Target, FlgN protein from Eubacteriales: MDSFTATNKILENLKLKYRYMDNIMNLTKDMERAMMADDSASFGSILDMRGDIMITVDELNQENREIISHLPDSLREKFSAIILPEKGQAGDSMTLDNPLETNIYDTNKRIAVLLSKIIKLDNEINQKIKGQSQAHRLHVRG

Starting binder: EEEEEEEEEEEEKKELIPKLIFQVALLLMMFDGYYDIVPKILKKLSDDSDDDEDTRGIEILVKAARRFLRRRRRRR

Here is the predicted structure of the unmutated complex.
């Protein structure tokens, strides 16, 4: 339970989280293909697979939250600021004291970028489904 | 027959949209620092649509996502 071991475990969990988020992104691309093929059964199955991975990501989050909660106050505040960026803008003034802390910061930042890409693609899929429904109703004009 | 199958397929697609938005809510809530902005992001996603009842649907989905995570985090 020393701080070095805890810091390494946090980084390991973040790297796993990134890999799982990347899997969600790939499944999201598969969902887009299923939608374009009008394959609702595959679309639904892929949603279920994404849901299972999201549960695993939540477990990694809870493990990191537990690890951080037992750290000395200075490290707990630092890693909470990195991983829980409620005020988002604190990152520019943060002091990163060693390569492990830098890796935690960078990995979490990459996860945030990947999340944004997934949300964007999910939104595009949602808009295409709604657009297909509207176009279908308009084409029955005739 | 064809009209009935087409109507059922459209109903199926409508049910998939709430499920997709629910998973967006789950993703955002699992990133603890995004908890307070989840309704704002979901509302922005909804405002890109022509659905008048999206705001109520979003609140229901956020509530369901929160309950889902709470139940999963309980100690059996």
């Amino acid at each position: 339970m020393d701080s070095f071991t805890a810091t390494n475990k946090i980084l390991e969990n973040l790297k796993l989280k990134y890999r799982y988020m990347d899997n969600i992104m790939n499944l999201t691309k598969d969902m887009e293909r299923a939608m374009m093929a009008d394959d609702s059964a595959s679309f639904g199955s892929i949603l279920d697979m994404r849901g299972d991975i999201m549960i695993t990501v939540d477990e990694l989050n809870q493990e990191n939250r537990e690890i951080i909660s037992h750290l000395p106050d200075s490290l707990r505040e630092k890693f909470s600021a990195i991983i829980l960026p409620e005020k988002g803008q604190a990152g520019d003034s943060m002091t990163l004291d060693n390569p492990l802390e830098t890796n935690i910061y960078d990995t979490n930042k990459r996860i945030a970028v990947l999340l944004s890409k997934i949300i964007k693609l999910d939104n595009e899929i949602n808009q295409k489904i709604k657009g297909q429904s509207q176009a279908h109703r308009l084409h029955v004009r005739g | 027959e064809e009209e009935e199958e087409e109507e059922e397929e459209e109903e199926e697609k409508k049910e998939l949209i709430p499920k997709l938005i629910f998973q967006v809510a789950l993703l955002l809530m699992m990133f603890d620092g995004y908890y307070d902005i989840v309704p704002k992001i979901l509302k922005k996603l909804s405002d890109d649509s022509d659905d008048d009842e999206d705001t109520r649907g979003i609140e229901i989905l956020v509530k369901a996502a929160r309950r889902f995570l709470r139940r999963r985090r309980r100690r059996r």

The site is a largely helical face of FlgN. Its hydrophobic stretch includes target Met21, Phe43, Leu47, Met54, Leu115, Ile119 and Ile129, bordered by charged residues such as Asp38, Asp48, Asp58 and Arg65. The 76-residue binder lays its first helix along this surface, with further contacts from its second and third. All structures and binding outcomes here are computed predictions, and none has been measured.

## Variant 1

Ile21Leu is predicted to strengthen binding. Neither side chain at this first-helix position touches the target consistently, although binder Glu12 and Leu16 gain packing against target Ser40. Leucine suits a helix better than β-branched isoleucine does, so the benefit may come indirectly from how the helix sits. This variant becomes the current lead.

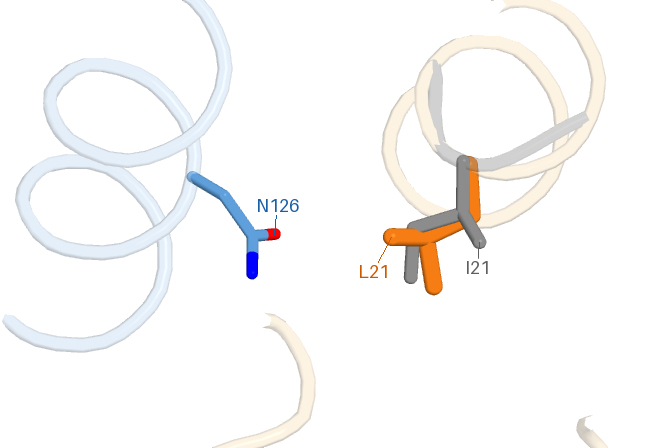
Ile21Leu near target Asn126, with the old side chain in gray, the new one in orange and target residues in blue. Here and below, any dashes link polar atoms that lie close in one sampled model; only those that persist from model to model count as bonds in the text.

## Variant 2

Gly33Met behaves in the model as a binder equivalent to the current lead. The glycine, in the second helix, only grazes target Pro85, and methionine finds no lasting partner. Binder Glu10 gains a hydrogen bond to target His136, while binder Glu12 loses its packing on target Ser40. The added bulk appears to go unused, and Gly33 stays.

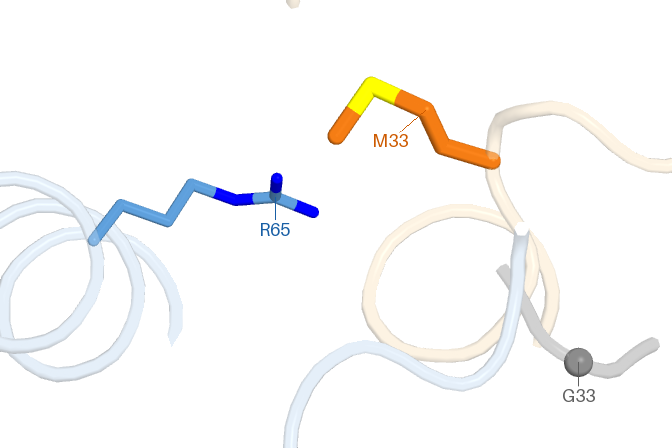
Gly33Met near target Arg65, with the old binder laid onto the new pose.

## Variant 3

The Leu45Met variant looks like a better binder than the current lead in the prediction. Leucine, in the second helix, packs against target Asn123 and makes backbone hydrogen bonds with Asn126 and Lys130. Methionine keeps these, extends the packing to target Asp122 and adds a backbone hydrogen bond with Gln127. Its longer, flexible chain plausibly fits this polar surface more closely. Met45 is carried forward.

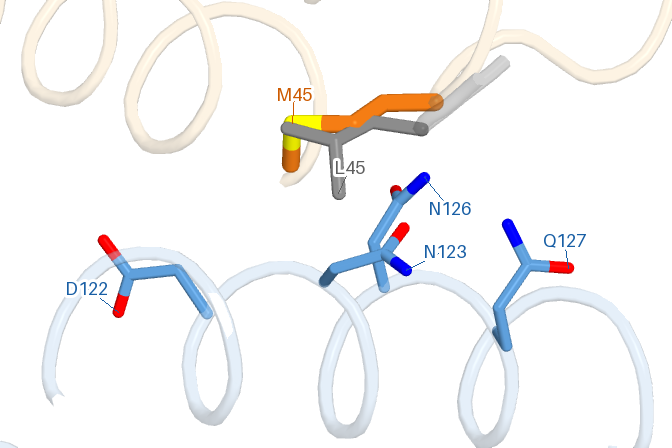
Leu45Met with target Asp122, Asn123, Asn126 and Gln127.

## Variant 4

For Glu6Leu/Glu10Leu/Lys13Arg/Val24Tyr, the computed result is a probable loss in affinity. Along the first helix, both new leucines pack on target His136, but Glu6's salt bridge to target Arg141 disappears. Arg13 pairs with target Asp38 and hydrogen-bonds to Gln132, where lysine made only glancing contacts. Tyr24 keeps valine's packing on target Ile119 and Asp122 and reaches Asn123.

Despite other gains nearby, binder Leu20, Leu27 and Met30 lose contact with target Asp122, Met21 and Asp58, respectively. The bulky tyrosine may shift the helix, although no substitution is isolated. The current lead stands.

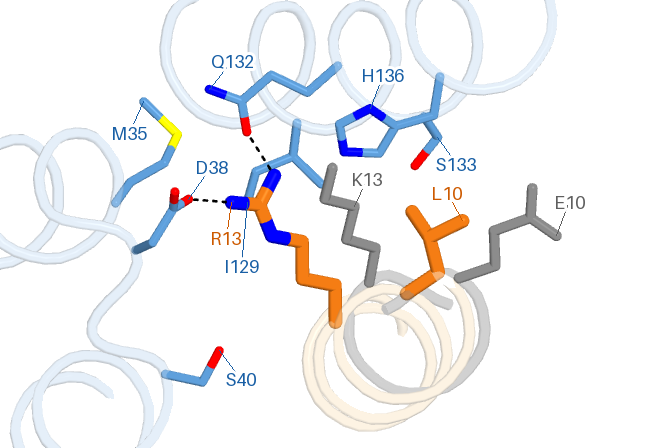
Lys13Arg and Glu10Leu with target residues including Asp38, Gln132, Ser133 and His136.

## Variant 5

Arg75Leu leaves predicted binding about as it is. Neither residue at this position, at the end of the third helix, makes a persistent target contact, which probably explains why exchanging a charge for a hydrophobic group matters so little. Arg75 is retained.

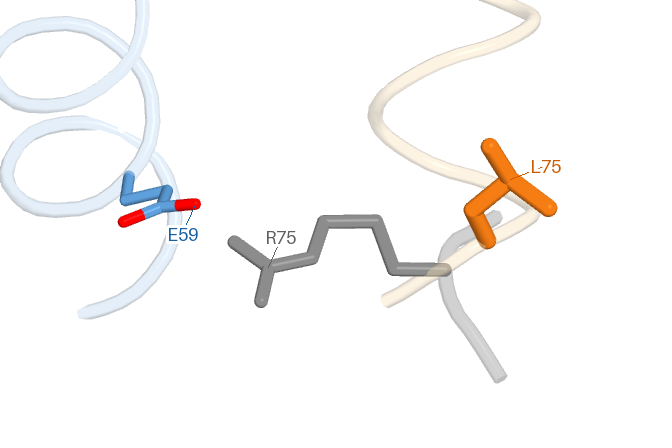
Arg75Leu near target Glu59.

## Variant 6

Met30Tyr/Phe31Trp/Leu69Asn behaves in the model as a severely compromised binder, with no reliable placement on the target. In the current lead, Met30 ends the first helix against target Met54, Val57 and Asp58. Phe31, in the following loop, sits among target Lys17, Met21, Ile111 and Leu115, and third-helix Leu69 packs on target Asp58. Enlarging adjacent side chains may overfill this region, and asparagine offers less nonpolar surface than leucine. The substitutions are discarded.

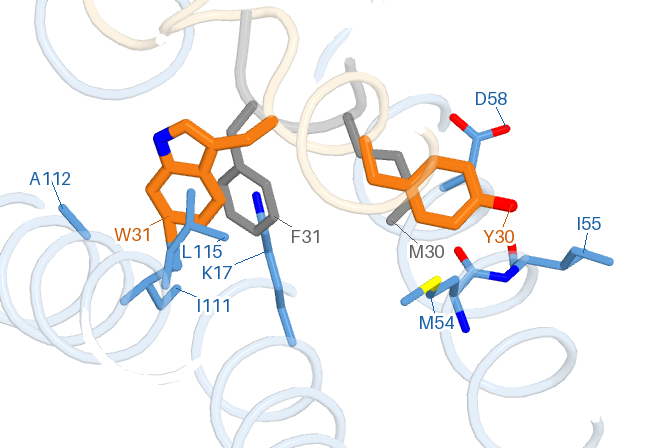
Met30Tyr and Phe31Trp with target residues including Lys17, Met54, Asp58, Ile111 and Leu115.

## Variant 7

The Ile17Val/Leu26Glu/Phe68Ile variant looks like a far worse binder in the prediction, which yields no trustworthy complex. In the current lead, first-helix Ile17 and Leu26 pack on target Ile129 and Met54, and third-helix Phe68 packs on target Ile55. Valine and isoleucine shrink their hydrophobic patches, while glutamate puts a charge against methionine. Any of these could contribute, and none is kept.

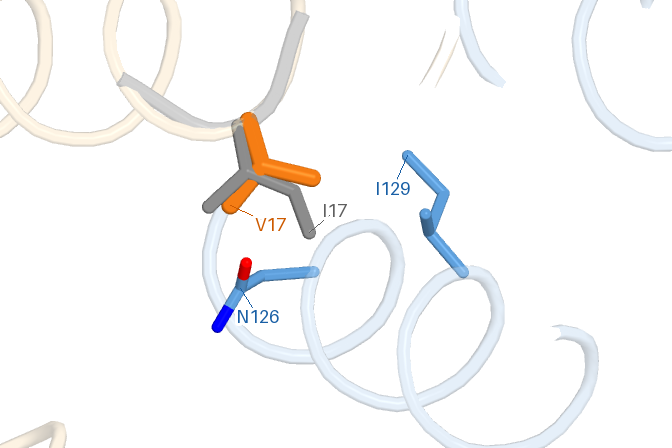
Ile17Val with target Asn126 and Ile129.

## Variant 8

Leu16Phe/Leu28Phe/Phe68Asp probably brings a large loss in predicted affinity, and its bound position is uncertain. The original first-helix leucines pack on target Ser40 and Phe43 (Leu16) and on target Ile119 (Leu28). Rigid aromatic rings may not fit these spaces, and aspartate is a poor replacement for Phe68 against the nonpolar target Ile55. The effects cannot be separated, and the current lead is unchanged.

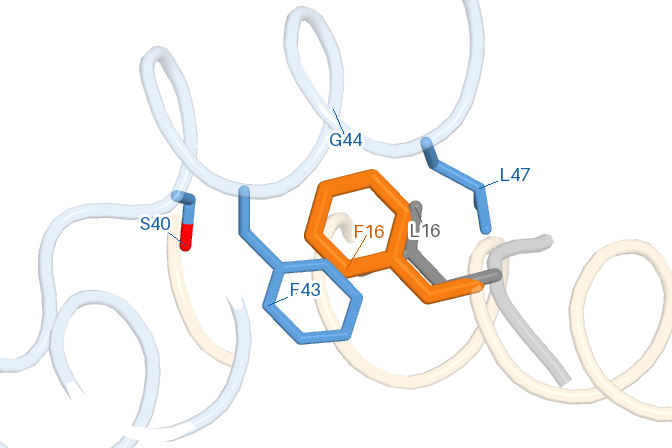
Leu16Phe with target Ser40, Phe43, Gly44 and Leu47.

## Variant 9

Glu9His/Leu16Val/Arg73Met sharply weakens predicted binding, leaving no dependable pose. Histidine removes a negative charge near target Asp38, which might be expected to help. However, valine shortens the side chain facing target Ser40 and Phe43. Methionine also cannot reproduce the salt bridge to target Asp58 made by third-helix Arg73, which packs on target Gln62 as well. These likely costs may outweigh any relief, and the variant is dropped.

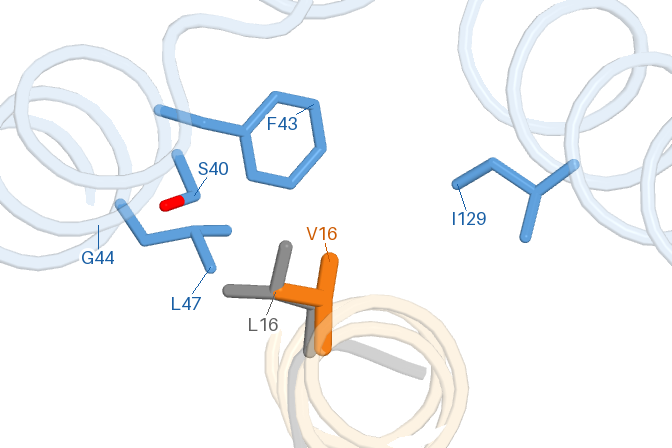
Leu16Val with target Ser40, Phe43, Gly44, Leu47 and Ile129.

## Variant 10

Leu16Met/Met30Ile/Asp52Pro/Arg76Gln behaves in the model as an improved binder. Met16 keeps leucine's contacts with target Ser40 and Phe43 and also reaches Ile129, while binder Leu20 gains target Ile125. Ile30 preserves packing on target Met54 and Asp58 and a backbone hydrogen bond with Asn61, but loses Val57 in this model. Positions 52, in the third helix, and 76, at the C terminus, have no stable target contact before or after.

Methionine may supply reach that valine lacks without phenylalanine's rigidity, but it is not tested alone. All four substitutions enter the current lead.

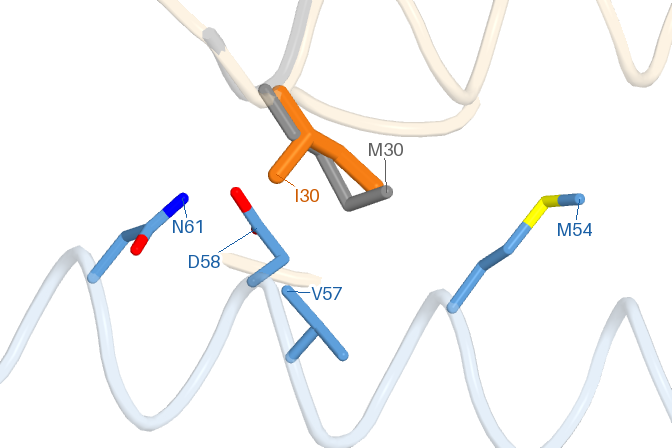
Met30Ile with target Met54, Val57, Asp58 and Asn61.

## Variant 11

The Glu3Ser/Leu27Pro/Ile41Tyr/Arg72Glu variant looks far worse than the current lead in predicted binding and cannot be placed with confidence. Proline is the strongest suspect, because it disrupts helices and replaces a first-helix leucine nestled among target Met21, Met54, Leu115, Ile118 and Ile119. Of the other original residues, Glu3 has no regular partner, Ile41 only brushes target Ile119, and Arg72 packs on target Ile55. The cause remains an inference, and none of the substitutions is retained.

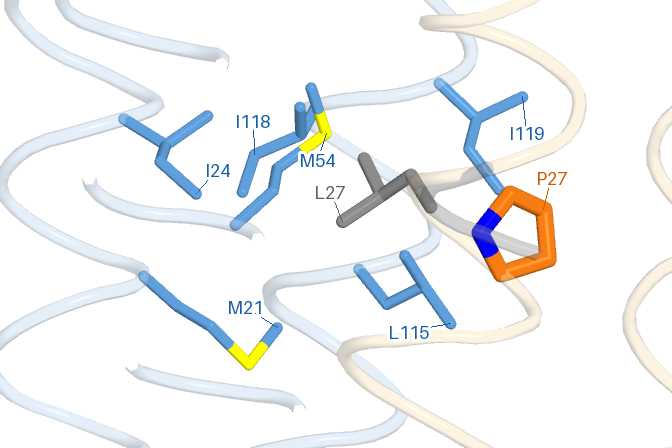
Leu27Pro with target residues including Met21, Met54, Leu115, Ile118 and Ile119.

## Variant 12

For Glu10Asp/Lys19Arg/Arg72Val, the prediction is a probable gain in affinity. The shorter Asp10 trades a salt bridge to target Arg137 for a hydrogen bond to Ser133. Arg19 keeps lysine's packing on target Leu47 and adds a salt bridge to Asp48 and a hydrogen bond to the Gly44 backbone, an arrangement suited to its broad guanidinium group. Val72 still packs on target Ile55, suggesting that this third-helix contact needs nonpolar surface more than charge. The substitutions share the credit and together form the new current lead.

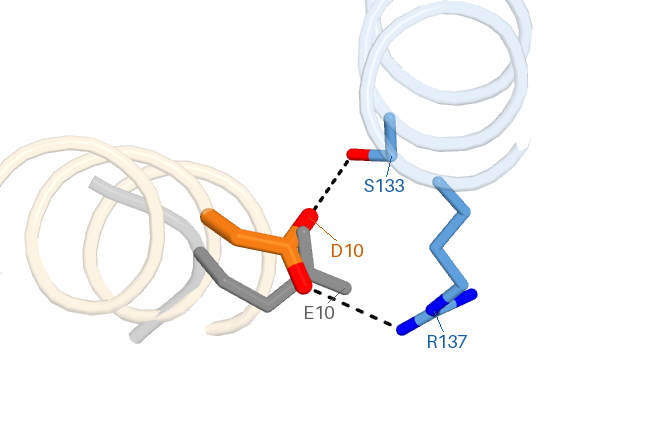
Glu10Asp with target Ser133 and Arg137.

## Variant 13

Glu9Pro weakens predicted binding. It removes the like-charge approach to target Asp38, but proline makes no contact of its own. Binder Leu21 and Phe31 gain target Asn126 and Val57, respectively, while binder Ile17 loses target Lys130. Binder Asp32 loses both its salt bridge to target Arg65 and its packing on Leu84. Proline lacks a backbone amide hydrogen and may distort the first helix, which could account for such distant changes. Glu9 stays.

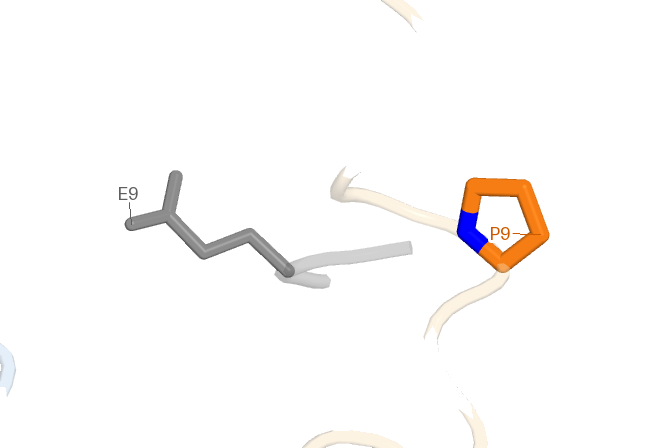
Glu9Pro, with the old binder laid onto the new pose and no target residue close enough to be drawn.

## Variant 14

Ile30Val behaves in the model as a severely compromised binder. Valine retains packing on target Val57 and Asp58 and the backbone hydrogen bond with Asn61, but no longer reaches Met54. Neighboring binder Phe31 also loses target Met21. New contacts from binder Glu6, Leu27 and Phe31, to target His136, Ile118 and Ala112 respectively, do not compensate.

Methionine and isoleucine at position 30 both touch target Met54, so side-chain reach is the likely issue. With nothing else changed, the large predicted penalty traces to removing one methylene group. Ile30 is retained.

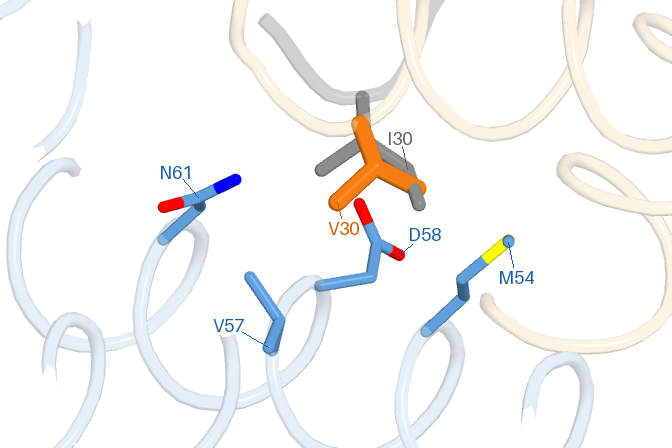
Ile30Val with target Met54, Val57, Asp58 and Asn61.

## Variant 15

The Glu6Asn/Asp10Asn/Arg19Trp/Phe31Leu variant looks like a much poorer binder in the prediction, with no credible docked arrangement. Glu6 has only marginal contact with target His139, and asparagine could in principle keep Asp10's hydrogen bond to target Ser133. Tryptophan, however, cannot form Arg19's salt bridge to target Asp48, and leucine may underfill Phe31's pocket around target Met21, Ile111 and Leu115. These are plausible but unseparated causes, and the current lead stands.

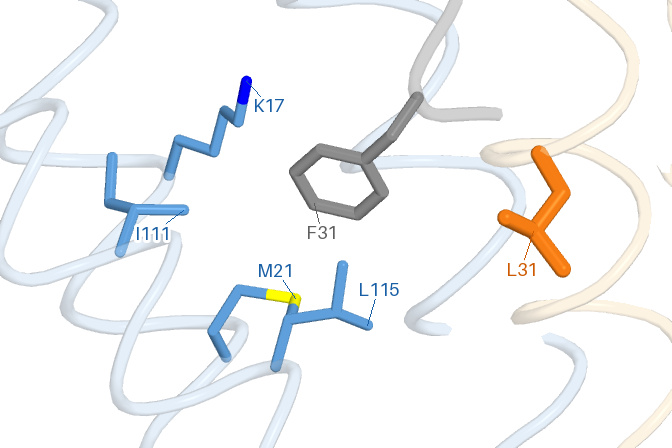
Phe31Leu with target Lys17, Met21, Ile111 and Leu115, the variant laid onto the earlier design's pose.

## Variant 16

Lys13Tyr/Gln23Ser/Leu26Phe probably causes a large loss in computed affinity, and no convincing complex emerges. In the current lead, Lys13 pairs with target Asp38, packs on Ile129 and hydrogen-bonds to Gln132. Gln23 packs on target Leu47 and Met54 while hydrogen-bonding to Arg50 and the Leu47 backbone. Tyrosine forfeits the charge, serine is probably too short for glutamine's role, and phenylalanine may crowd target Met54 where Leu26 fits. The variant is not adopted.

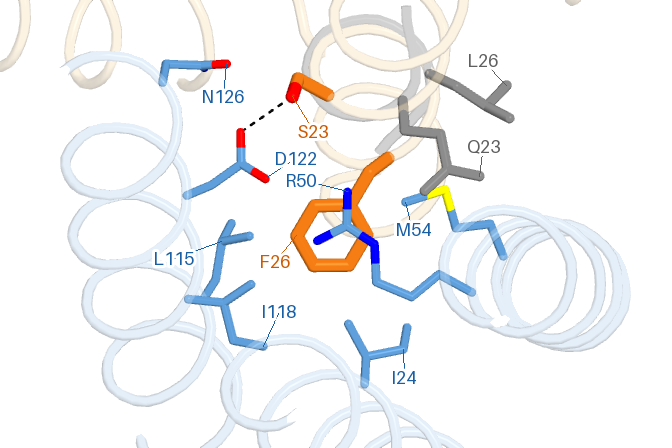
Gln23Ser and Leu26Phe with target residues including Arg50, Met54, Leu115 and Asp122.

## What the predictions favor

The best design is variant 12, which has a confidently modelled interface and is predicted to bind far better than the starting binder. It carries Glu10Asp/Leu16Met/Lys19Arg/Ile21Leu/Met30Ile/Leu45Met/Asp52Pro/Arg72Val/Arg76Gln.

Final binder: EEEEEEEEEDEEKKEMIPRLLFQVALLLMIFDGYYDIVPKILKKMSDDSDDPEDTRGIEILVKAARRFLRRVRRRQ

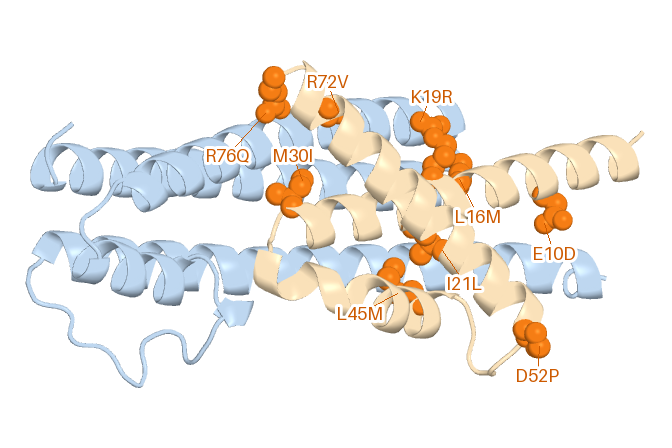
The whole final complex, with the target in pale blue, the binder in pale orange and side chains that differ from the start as orange spheres.

The predictions favor an unbroken first helix with closely fitted hydrophobic side chains. Binder Met16 and Ile17 cover the region around target Phe43 and Ile129, and binder Leu26, Leu27 and Ile30 gather on target Met54. Binder Phe31 occupies the pocket formed by target Lys17, Met21, Ile111 and Leu115. Single substitutions support leucine at position 21, flexible methionine at 45 and a side chain long enough to reach target Met54 at 30.

Around this core, the models favor long cationic residues at binder positions 13, 19 and 73, facing target Asp38, Asp48 and Asp58. They also retain binder Gln23 against target Arg50, binder Asp32 against target Arg65, and nonpolar residues at 68 and 72 over target Ile55. These preferences rest on modelled contacts and combined substitutions, so they are less certain.

The clearest things to avoid are valine at position 30 and proline within the first helix. Grouped substitutions also argue against enlarging or shrinking the fitted core residues and against placing acidic groups opposite target Met54 or Ile55. Hydrophobic side chains at positions 33 and 75, which find no partner on the target, offer no predicted benefit.